Student: What surface does this 72-residue minibinder cover on its target, the ribosome maturation factor RimM from Pseudomonadota?

The target sequence is: MEDRLILMGVIGKPHGVRGQVRVHAYGEEPDLLSQHVLVDAKGRHFALDWAHDNVAWISTVEGSTRTRITDRDIAARLTNVELFLPRSVLPETEEEEFYLADLIGLNAQDEQGQVLGKIGNVLDYGAGASLELTPGGLLIPFTRACVPVVKLADGYVVVNPPLEIEAKDDTANTEEPSL

The starting binder is: GIRIEFNLKKFYENPIAYIEDLMKLYEKTKDEKFKIQINVLIVKVMKMAPENGMYDEFFELKKSVKKFFASQ

Predicted starting complex, target first:
Amino acid sequence: MEDRLILMGVIGKPHGVRGQVRVHAYGEEPDLLSQHVLVDAKGRHFALDWAHDNVAWISTVEGSTRTRITDRDIAARLTNVELFLPRSVLPETEEEEFYLADLIGLNAQDEQGQVLGKIGNVLDYGAGASLELTPGGLLIPFTRACVPVVKLADGYVVVNPPLEIEAKDDTANTEEPSL
Amino acid sequence: GIRIEFNLKKFYENPIAYIEDLMKLYEKTKDEKFKIQINVLIVKVMKMAPENGMYDEFFELKKSVKKFFASQ
């Protein structure tokens, strides 16, 4: 059983000219990002040292070697890189709690028991968490209405996916009339 | 199921403004359908960020959306 990677943050634009970058940390414990070696989607390894606020130094990690990025142009190439930690390094959950990332790999089924897919990712971009199903990329907001039941020990969740409906006329659902 | 109506043409033309308009609608109505719409659409916007080279602009939108919902 492989240790799952949990999305912990993302690198933003360079800050200043010395190679620092902005980092958006997810969750309530940003210090975790500085306490462990981070991995991106390509398998590259990084170490992060917080400087102030959401600004950090980033180092590349290869074996035992850590090389700090001090060039703004190199730092700029890291913009949008997502940073992950292995689930095993995260603090253990308290009683009856779970990380949303622990849902990855579970079956998502409708209320009739039909499997719609597996949870491939958990995303949160500011409006609450969403489950992304695989295959197909169906998005399920993690709300009581859209995910009424979580059966983590039984390996599934029950979902009511939102039904996306494109507007019938360009003018019907906008403030501006169609051209 | 929950029905989400949206205008793909208007969304594609200016995704940030589209989401900001939805936040105004949520603020005025408190209708949860708009929060669900924002939730779905902000994922779509963030997936566009690497292709468009606009990640920091979209990240600022994410911060704004998070702050907005925290204040509701």

Tutor: The site is a stretch of strands and loops, mixing hydrophobic and charged side chains, that reaches toward an acidic tail. All structures and outcomes here are predictions, with no measured affinities behind them.

Student: The first mutant changes the binder's Lys10 to Tyr in helix 1 and Val40 to Asn in helix 3. What do the original residues touch?

Tutor: That is unclear, because the starting design has no reliable placement on RimM. The mutant scores below it and is just as hard to place, so contacts offer no explanation.

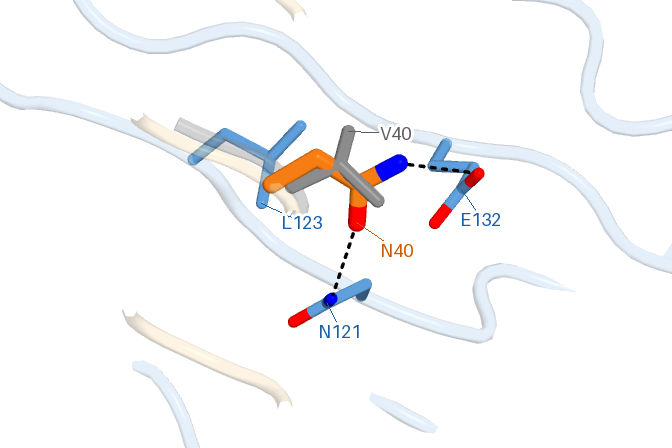
Val40 to Asn near target Asn121, Leu123 and Glu132, with the old binder laid onto the new pose, the old side chain gray, the new one orange and target residues blue. Here and below, any dashes link polar atoms that lie close in one sampled model; the text goes by what most predictions agree on, which may be fewer bonds.

Student: Again from the start, with no known contacts, what about Ile2 to Pro in the opening loop and Pro50 to Lys in helix 3?

Tutor: This is predicted to bind far better and becomes the best design so far. Pro2 rests against the target's Ala145, Cys146 and Asn160 and makes a backbone hydrogen bond with Leu163. Lys50 forms a salt bridge with the target's Glu82. Removing a helical proline may also steady the binder, but neither substitution can be credited alone.

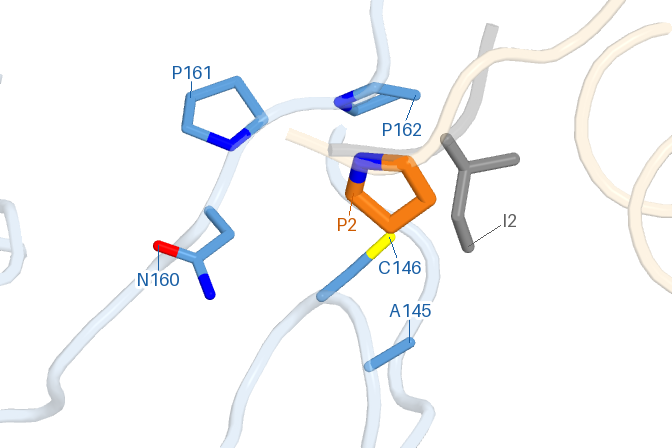
Ile2 to Pro, with target Ala145, Cys146, Asn160 and Pro162.

Student: Arg3, in the binder's strand, lies against the target's Ile165. What does Arg3 to Ile do?

Tutor: The modelled interaction gets weaker, although Ile3 touches both Leu163 and Ile165. The contacts don't account for that; perhaps a positive charge suits this acidic stretch of RimM.

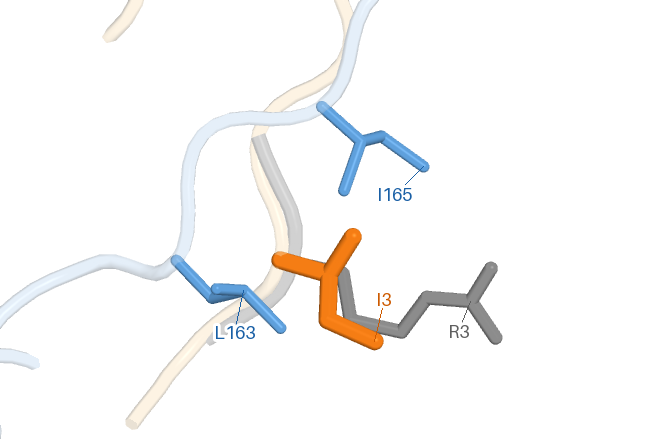
Arg3 to Ile, with target Leu163 and Ile165.

Student: In helix 3, Ile42 touches the target's Tyr125, and Lys50 pairs with Glu82. Suppose both become Leu?

Tutor: That mutant is expected to be a much weaker binder, and its placement becomes uncertain. Leucine cannot form the salt bridge and branches differently from isoleucine, so either substitution could be responsible.

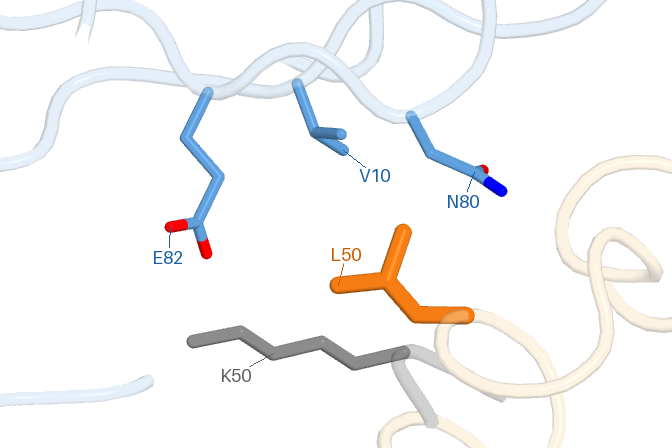
Lys50 to Leu, with target Val10, Asn80 and Glu82.

Student: Next come Leu8 to Asn in helix 1 and Val65 to Ala in helix 4. Leu8 grazes the target's Glu166, while Val65 sits on Gly126 and Ala127.

Tutor: The pair is strongly disfavored by the calculation, with no dependable pose. Alanine may be too small to cover that target loop, though Asn8 could contribute too.

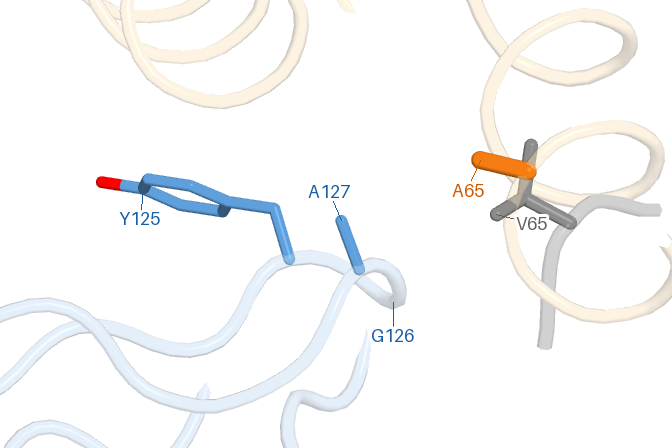
Val65 to Ala, with target Tyr125, Gly126 and Ala127.

Student: How about Phe6 to Val with Phe69 to Trp? Phe6, in the strand, touches the target's Glu164 and bonds to the backbone of Ile165 and Ala167. Phe69, in helix 4, covers Ala127.

Tutor: It scores far below the best design so far and cannot be placed with confidence. One ring is removed and the other enlarged, and either might spoil the fit.

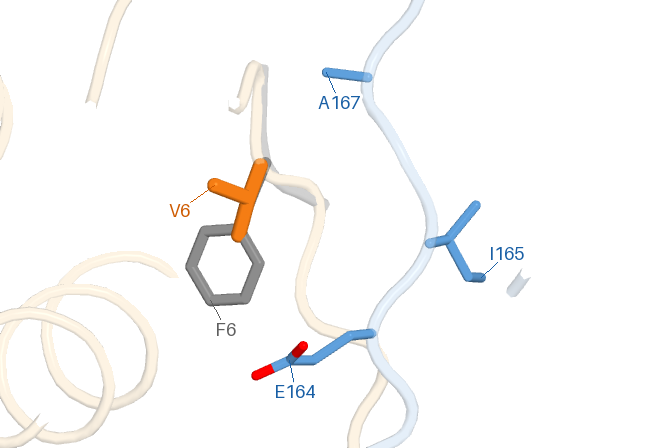
Phe6 to Val, with target Glu164, Ile165 and Ala167.

Student: And Leu8 to Lys alone, at the position that brushes the target's Glu166?

Tutor: The calculation favors it, so Lys8 is carried forward. It has no lasting contact here, but the binder's Ile36 gains the target's Cys146 and Pro162, and Val43 gains Leu123, while Pro2 leaves Ala145. General attraction to the acidic tail is a possible reason.

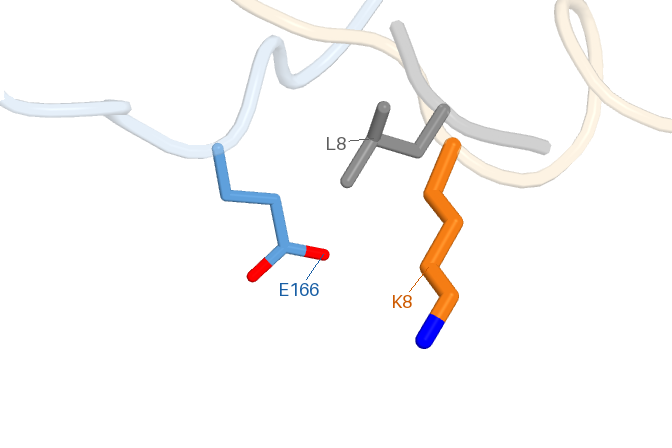
Leu8 to Lys, with target Glu166.

Student: Lys44 in helix 3 forms a salt bridge with the target's Glu164. What happens with Lys44 to Tyr?

Tutor: The modelled interaction gets much weaker. Tyr44 lies against Leu139, Ile165, Glu166 and Ala167, but the salt bridge goes, and the binder's Phe6 also loses Glu164. The ring apparently disturbs the arrangement around that glutamate.

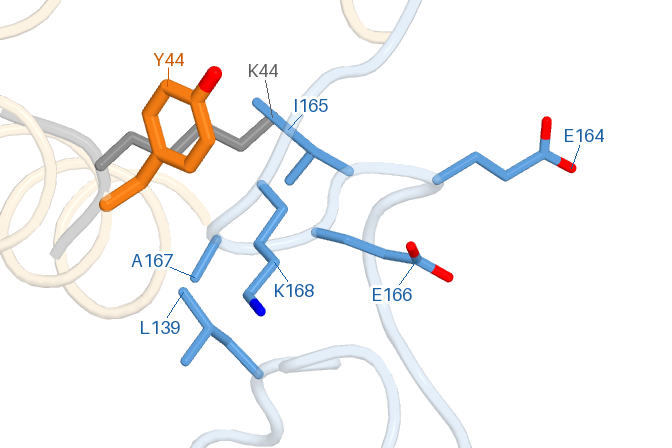
Lys44 to Tyr, with target Leu139 and Glu164 through Lys168.

Student: What about Phe69 to Leu, where the ring covers the target's Ala127?

Tutor: It is predicted to bind far worse. Leu69 still reaches Ala127, but the binder's Asn39 loses its hydrogen bond to the Ala129 backbone, and Val65 loses Gly126. Phenylalanine's shape probably helps seat both neighbors on this loop.

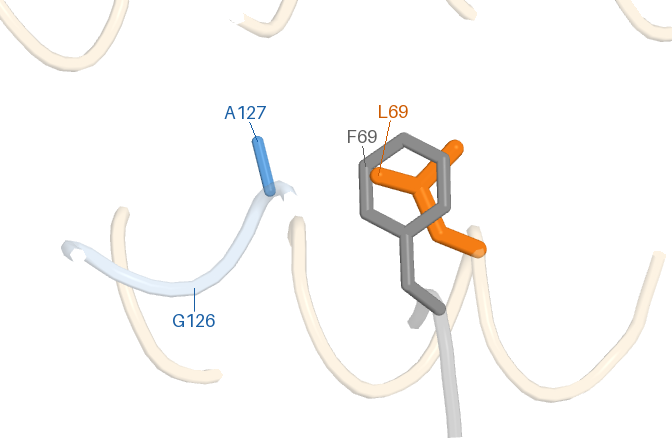
Phe69 to Leu, with target Gly126 and Ala127.

Student: Now Lys44 to Tyr comes with Tyr55 to Phe. Lys44 pairs with the target's Glu164, and Tyr55, in helix 4, touches Val10 and His24.

Tutor: This scores far below the best design so far. Tyr44 touches Leu139 and Leu163 and bonds to the Leu139 backbone, while Phe55 trades His24 for Asn80. The binder shifts, breaking the backbone bonds from its Pro2 and Ile4 to Leu163. Tyr44 is the likelier cause, given its effect alone.

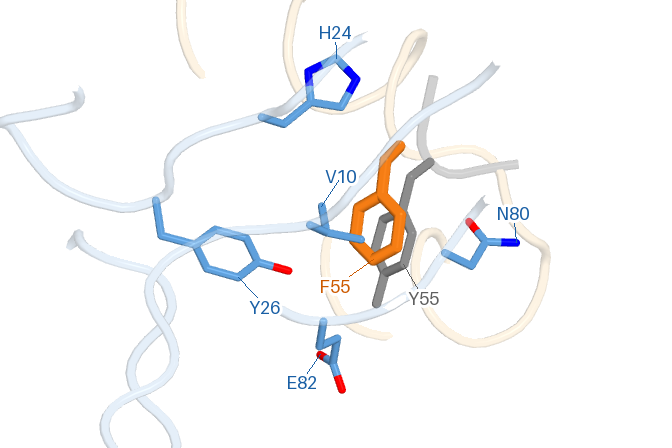
Tyr55 to Phe, with target Val10, His24 and Asn80.

Student: What if Tyr55 to Phe is paired with Glu5 to Tyr? Tyr55 rests on the target's Val10 and His24; Glu5, in the strand, only skims Ile165 and Ala167.

Tutor: Predicted binding is about the same, so neither is kept. Tyr5 leans on Ile165, and Phe55 on Val10 and Asn80. The binder's Phe58 gains Tyr125, while Ile36 loses Cys146 and Lys44 loses its salt bridge. So losing that bridge may not be the whole problem with Tyr44.

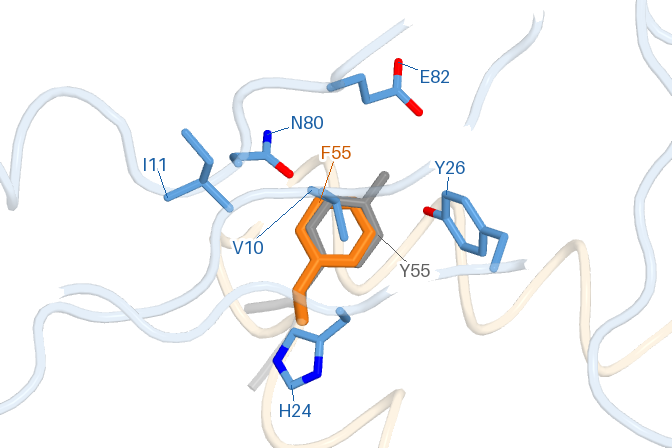
Tyr55 to Phe, with target Val10, His24, Tyr26 and Asn80.

Student: And Glu5 to Tyr by itself, replacing that light touch on the target's Ile165 and Ala167?

Tutor: It scores about level with the best design so far and is not adopted. Tyr5 contacts Ile165 and hydrogen-bonds to Glu176, while the binder's Ile36 again loses Cys146. Together, these two mutants suggest that the Tyr55 hydroxyl matters little.

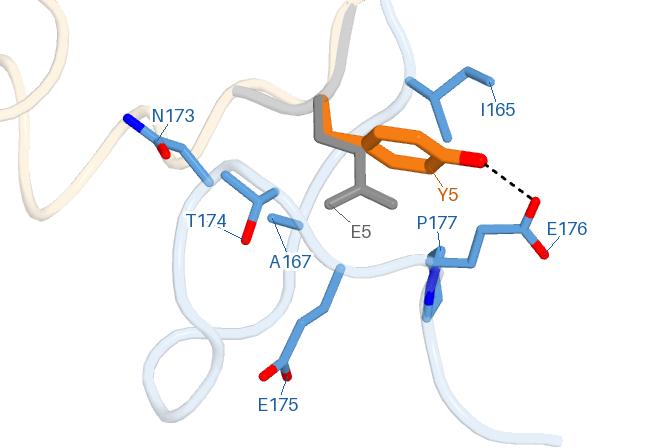
Glu5 to Tyr, with target Ile165, Ala167 and Glu176.

Student: Take Ala17 to Glu in helix 2 with Lys44 to Tyr. Ala17 has no regular target contact, and Lys44 bridges to Glu164.

Tutor: A much weaker binder is expected. Glu17 stays clear of RimM, Tyr44 only grazes Leu139, and the binder's Phe6 loses Glu164. Tyr44 could explain this by itself.

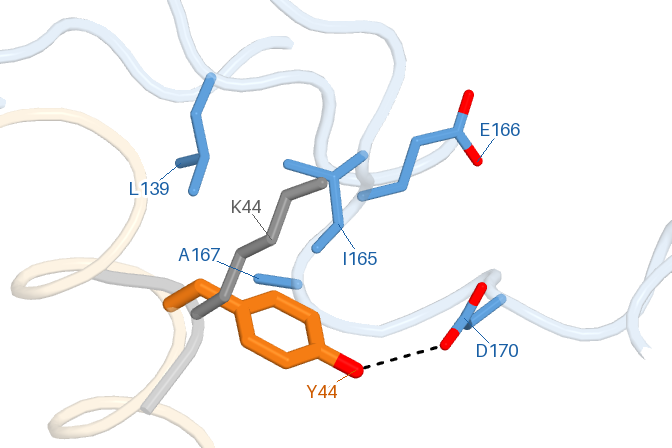
Lys44 to Tyr near target Leu139, Ile165 and Glu166, with the old binder laid onto the new pose.

Student: What about Arg3 to Trp and Lys28 to Trp? Arg3 touches the target's Ile165; Lys28, in helix 2, has no steady partner on RimM.

Tutor: The calculation strongly disfavors them. Neither tryptophan holds a target contact, the binder moves, and its Pro2 and Ile4 lose their backbone bonds to Leu163. This fits a preference for Arg3, although Trp28 may share the blame.

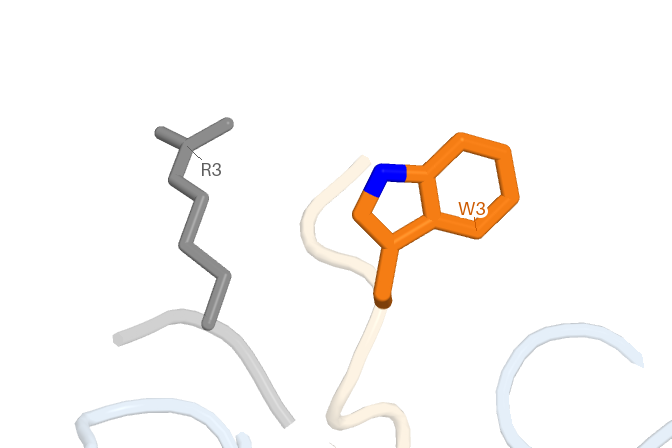
Arg3 to Trp, with the old binder laid onto the new pose and no target residue close enough to draw.

Student: Then Lys35 to Leu in helix 3 with Glu57 to Arg in helix 4? Lys35 brushes the target's Ala127, and Glu57 forms a salt bridge with Lys13.

Tutor: This mutant is predicted to bind better and becomes the best design so far. Neither new residue keeps a target contact, but the binder's Tyr12 gains Pro177 and Tyr55 gains Tyr26. The benefit seems indirect and can't be assigned to either substitution; the Lys13 bridge looks dispensable.

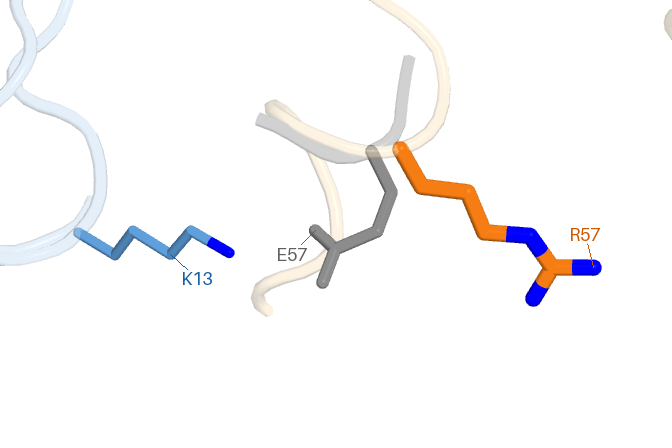
Glu57 to Arg, with target Lys13.

Student: On that background, how do Lys44 to Tyr and Val65 to Leu fare? The old residues meet the target's Glu164 and its Gly126 and Ala127, respectively.

Tutor: The modelled interaction gets far weaker, leaving no trustworthy pose. That matches the other Tyr44 mutants, so it says little about Leu65.

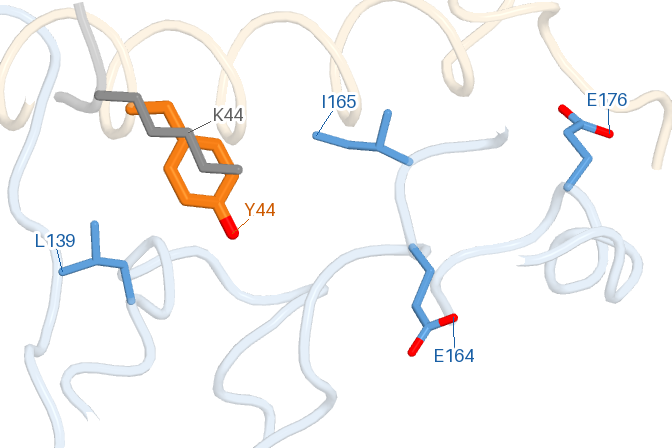
Lys44 to Tyr, with target Leu139, Glu164 and Ile165.

Student: So what does Val65 to Leu do alone, over the target's Gly126 and Ala127?

Tutor: It scores below the best design so far. Leu65 keeps only Ala127. The binder's Ile42 moves from Tyr125 to Ala127, Met46 takes over Tyr26 from Tyr55, and Asp56 loses its hydrogen bond to His24. The longer side chain probably nudges the helices out of position.

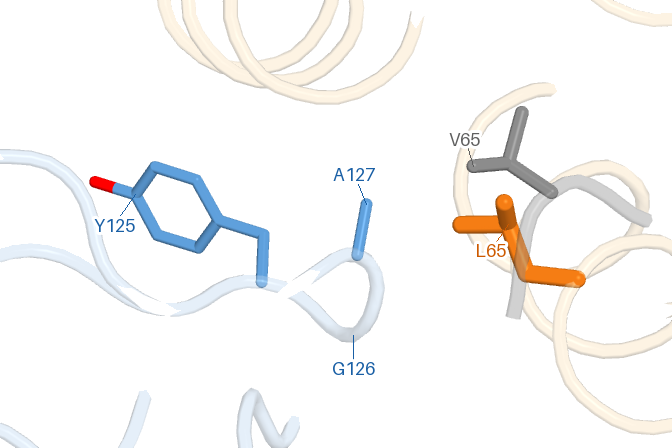
Val65 to Leu, with target Tyr125, Gly126 and Ala127.

Student: And Val65 to Leu, at that same spot, plus Asn39 to His? Asn39, in helix 3, touches the target's Pro141 and hydrogen-bonds to Ser130 and the backbone of Ala127, Gly128 and Ala129.

Tutor: The pair is predicted to bind far worse. His39 touches Gly128 and Pro141 without those hydrogen bonds, Leu65 touches Ala127, and the binder's Lys62 loses Tyr125. The drop exceeds that of Leu65 alone, suggesting that this loop needs asparagine's compact amide.

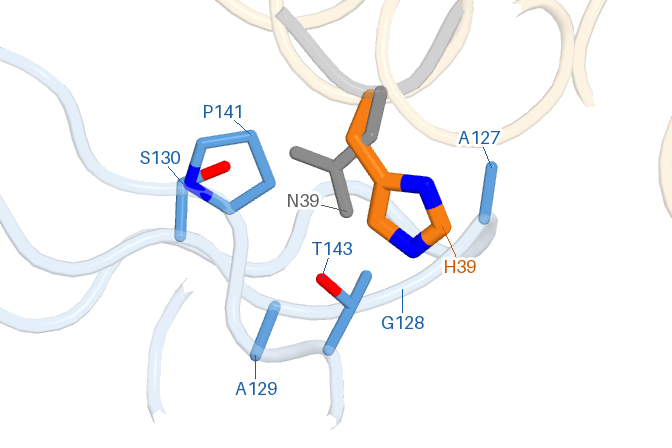
Asn39 to His, with target Ala127 through Ser130 and Pro141.

Student: Which design is best overall?

Tutor: The one carrying Ile2 to Pro, Leu8 to Lys, Lys35 to Leu, Pro50 to Lys and Glu57 to Arg. It scores far above the start, with a confidently predicted interface.

Its sequence is: GPRIEFNKKKFYENPIAYIEDLMKLYEKTKDEKFLIQINVLIVKVMKMAKENGMYDRFFELKKSVKKFFASQ

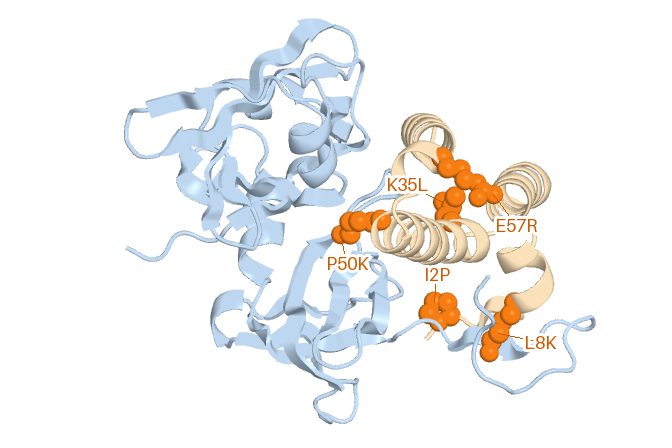
The final complex, with the target pale blue, the binder pale orange and side chains that differ from the start as orange spheres.

Student: What does this target want from a binder?

Tutor: The predictions favor a binder whose Pro2, Ile4 and Phe6 pair their backbone with the target's Leu163 to Ala167. They favor a close fit on the target loop from Tyr125 to Ser130, with an amide at binder position 39, a compact valine at 65 and a phenylalanine ring at 69.

Hydrophobic Ile36, Val40, Ile42 and Val43 cover the target's Pro141, Leu123, Tyr125 and Leu139, while aromatic Tyr55 and Phe59 meet His24. Binder lysines at 44, 47 and 50 match the target's Glu164, Glu132 and Glu82, and positive charge also seems welcome at 3 and 8. Several of these contacts are never probed individually.

The calculations argue against tyrosine at binder position 44, hydrophobic replacements for Arg3, and resizing the residues on the Ala127 loop. Extra contacts do not appear to make up for disturbing that loop or the strand pairing.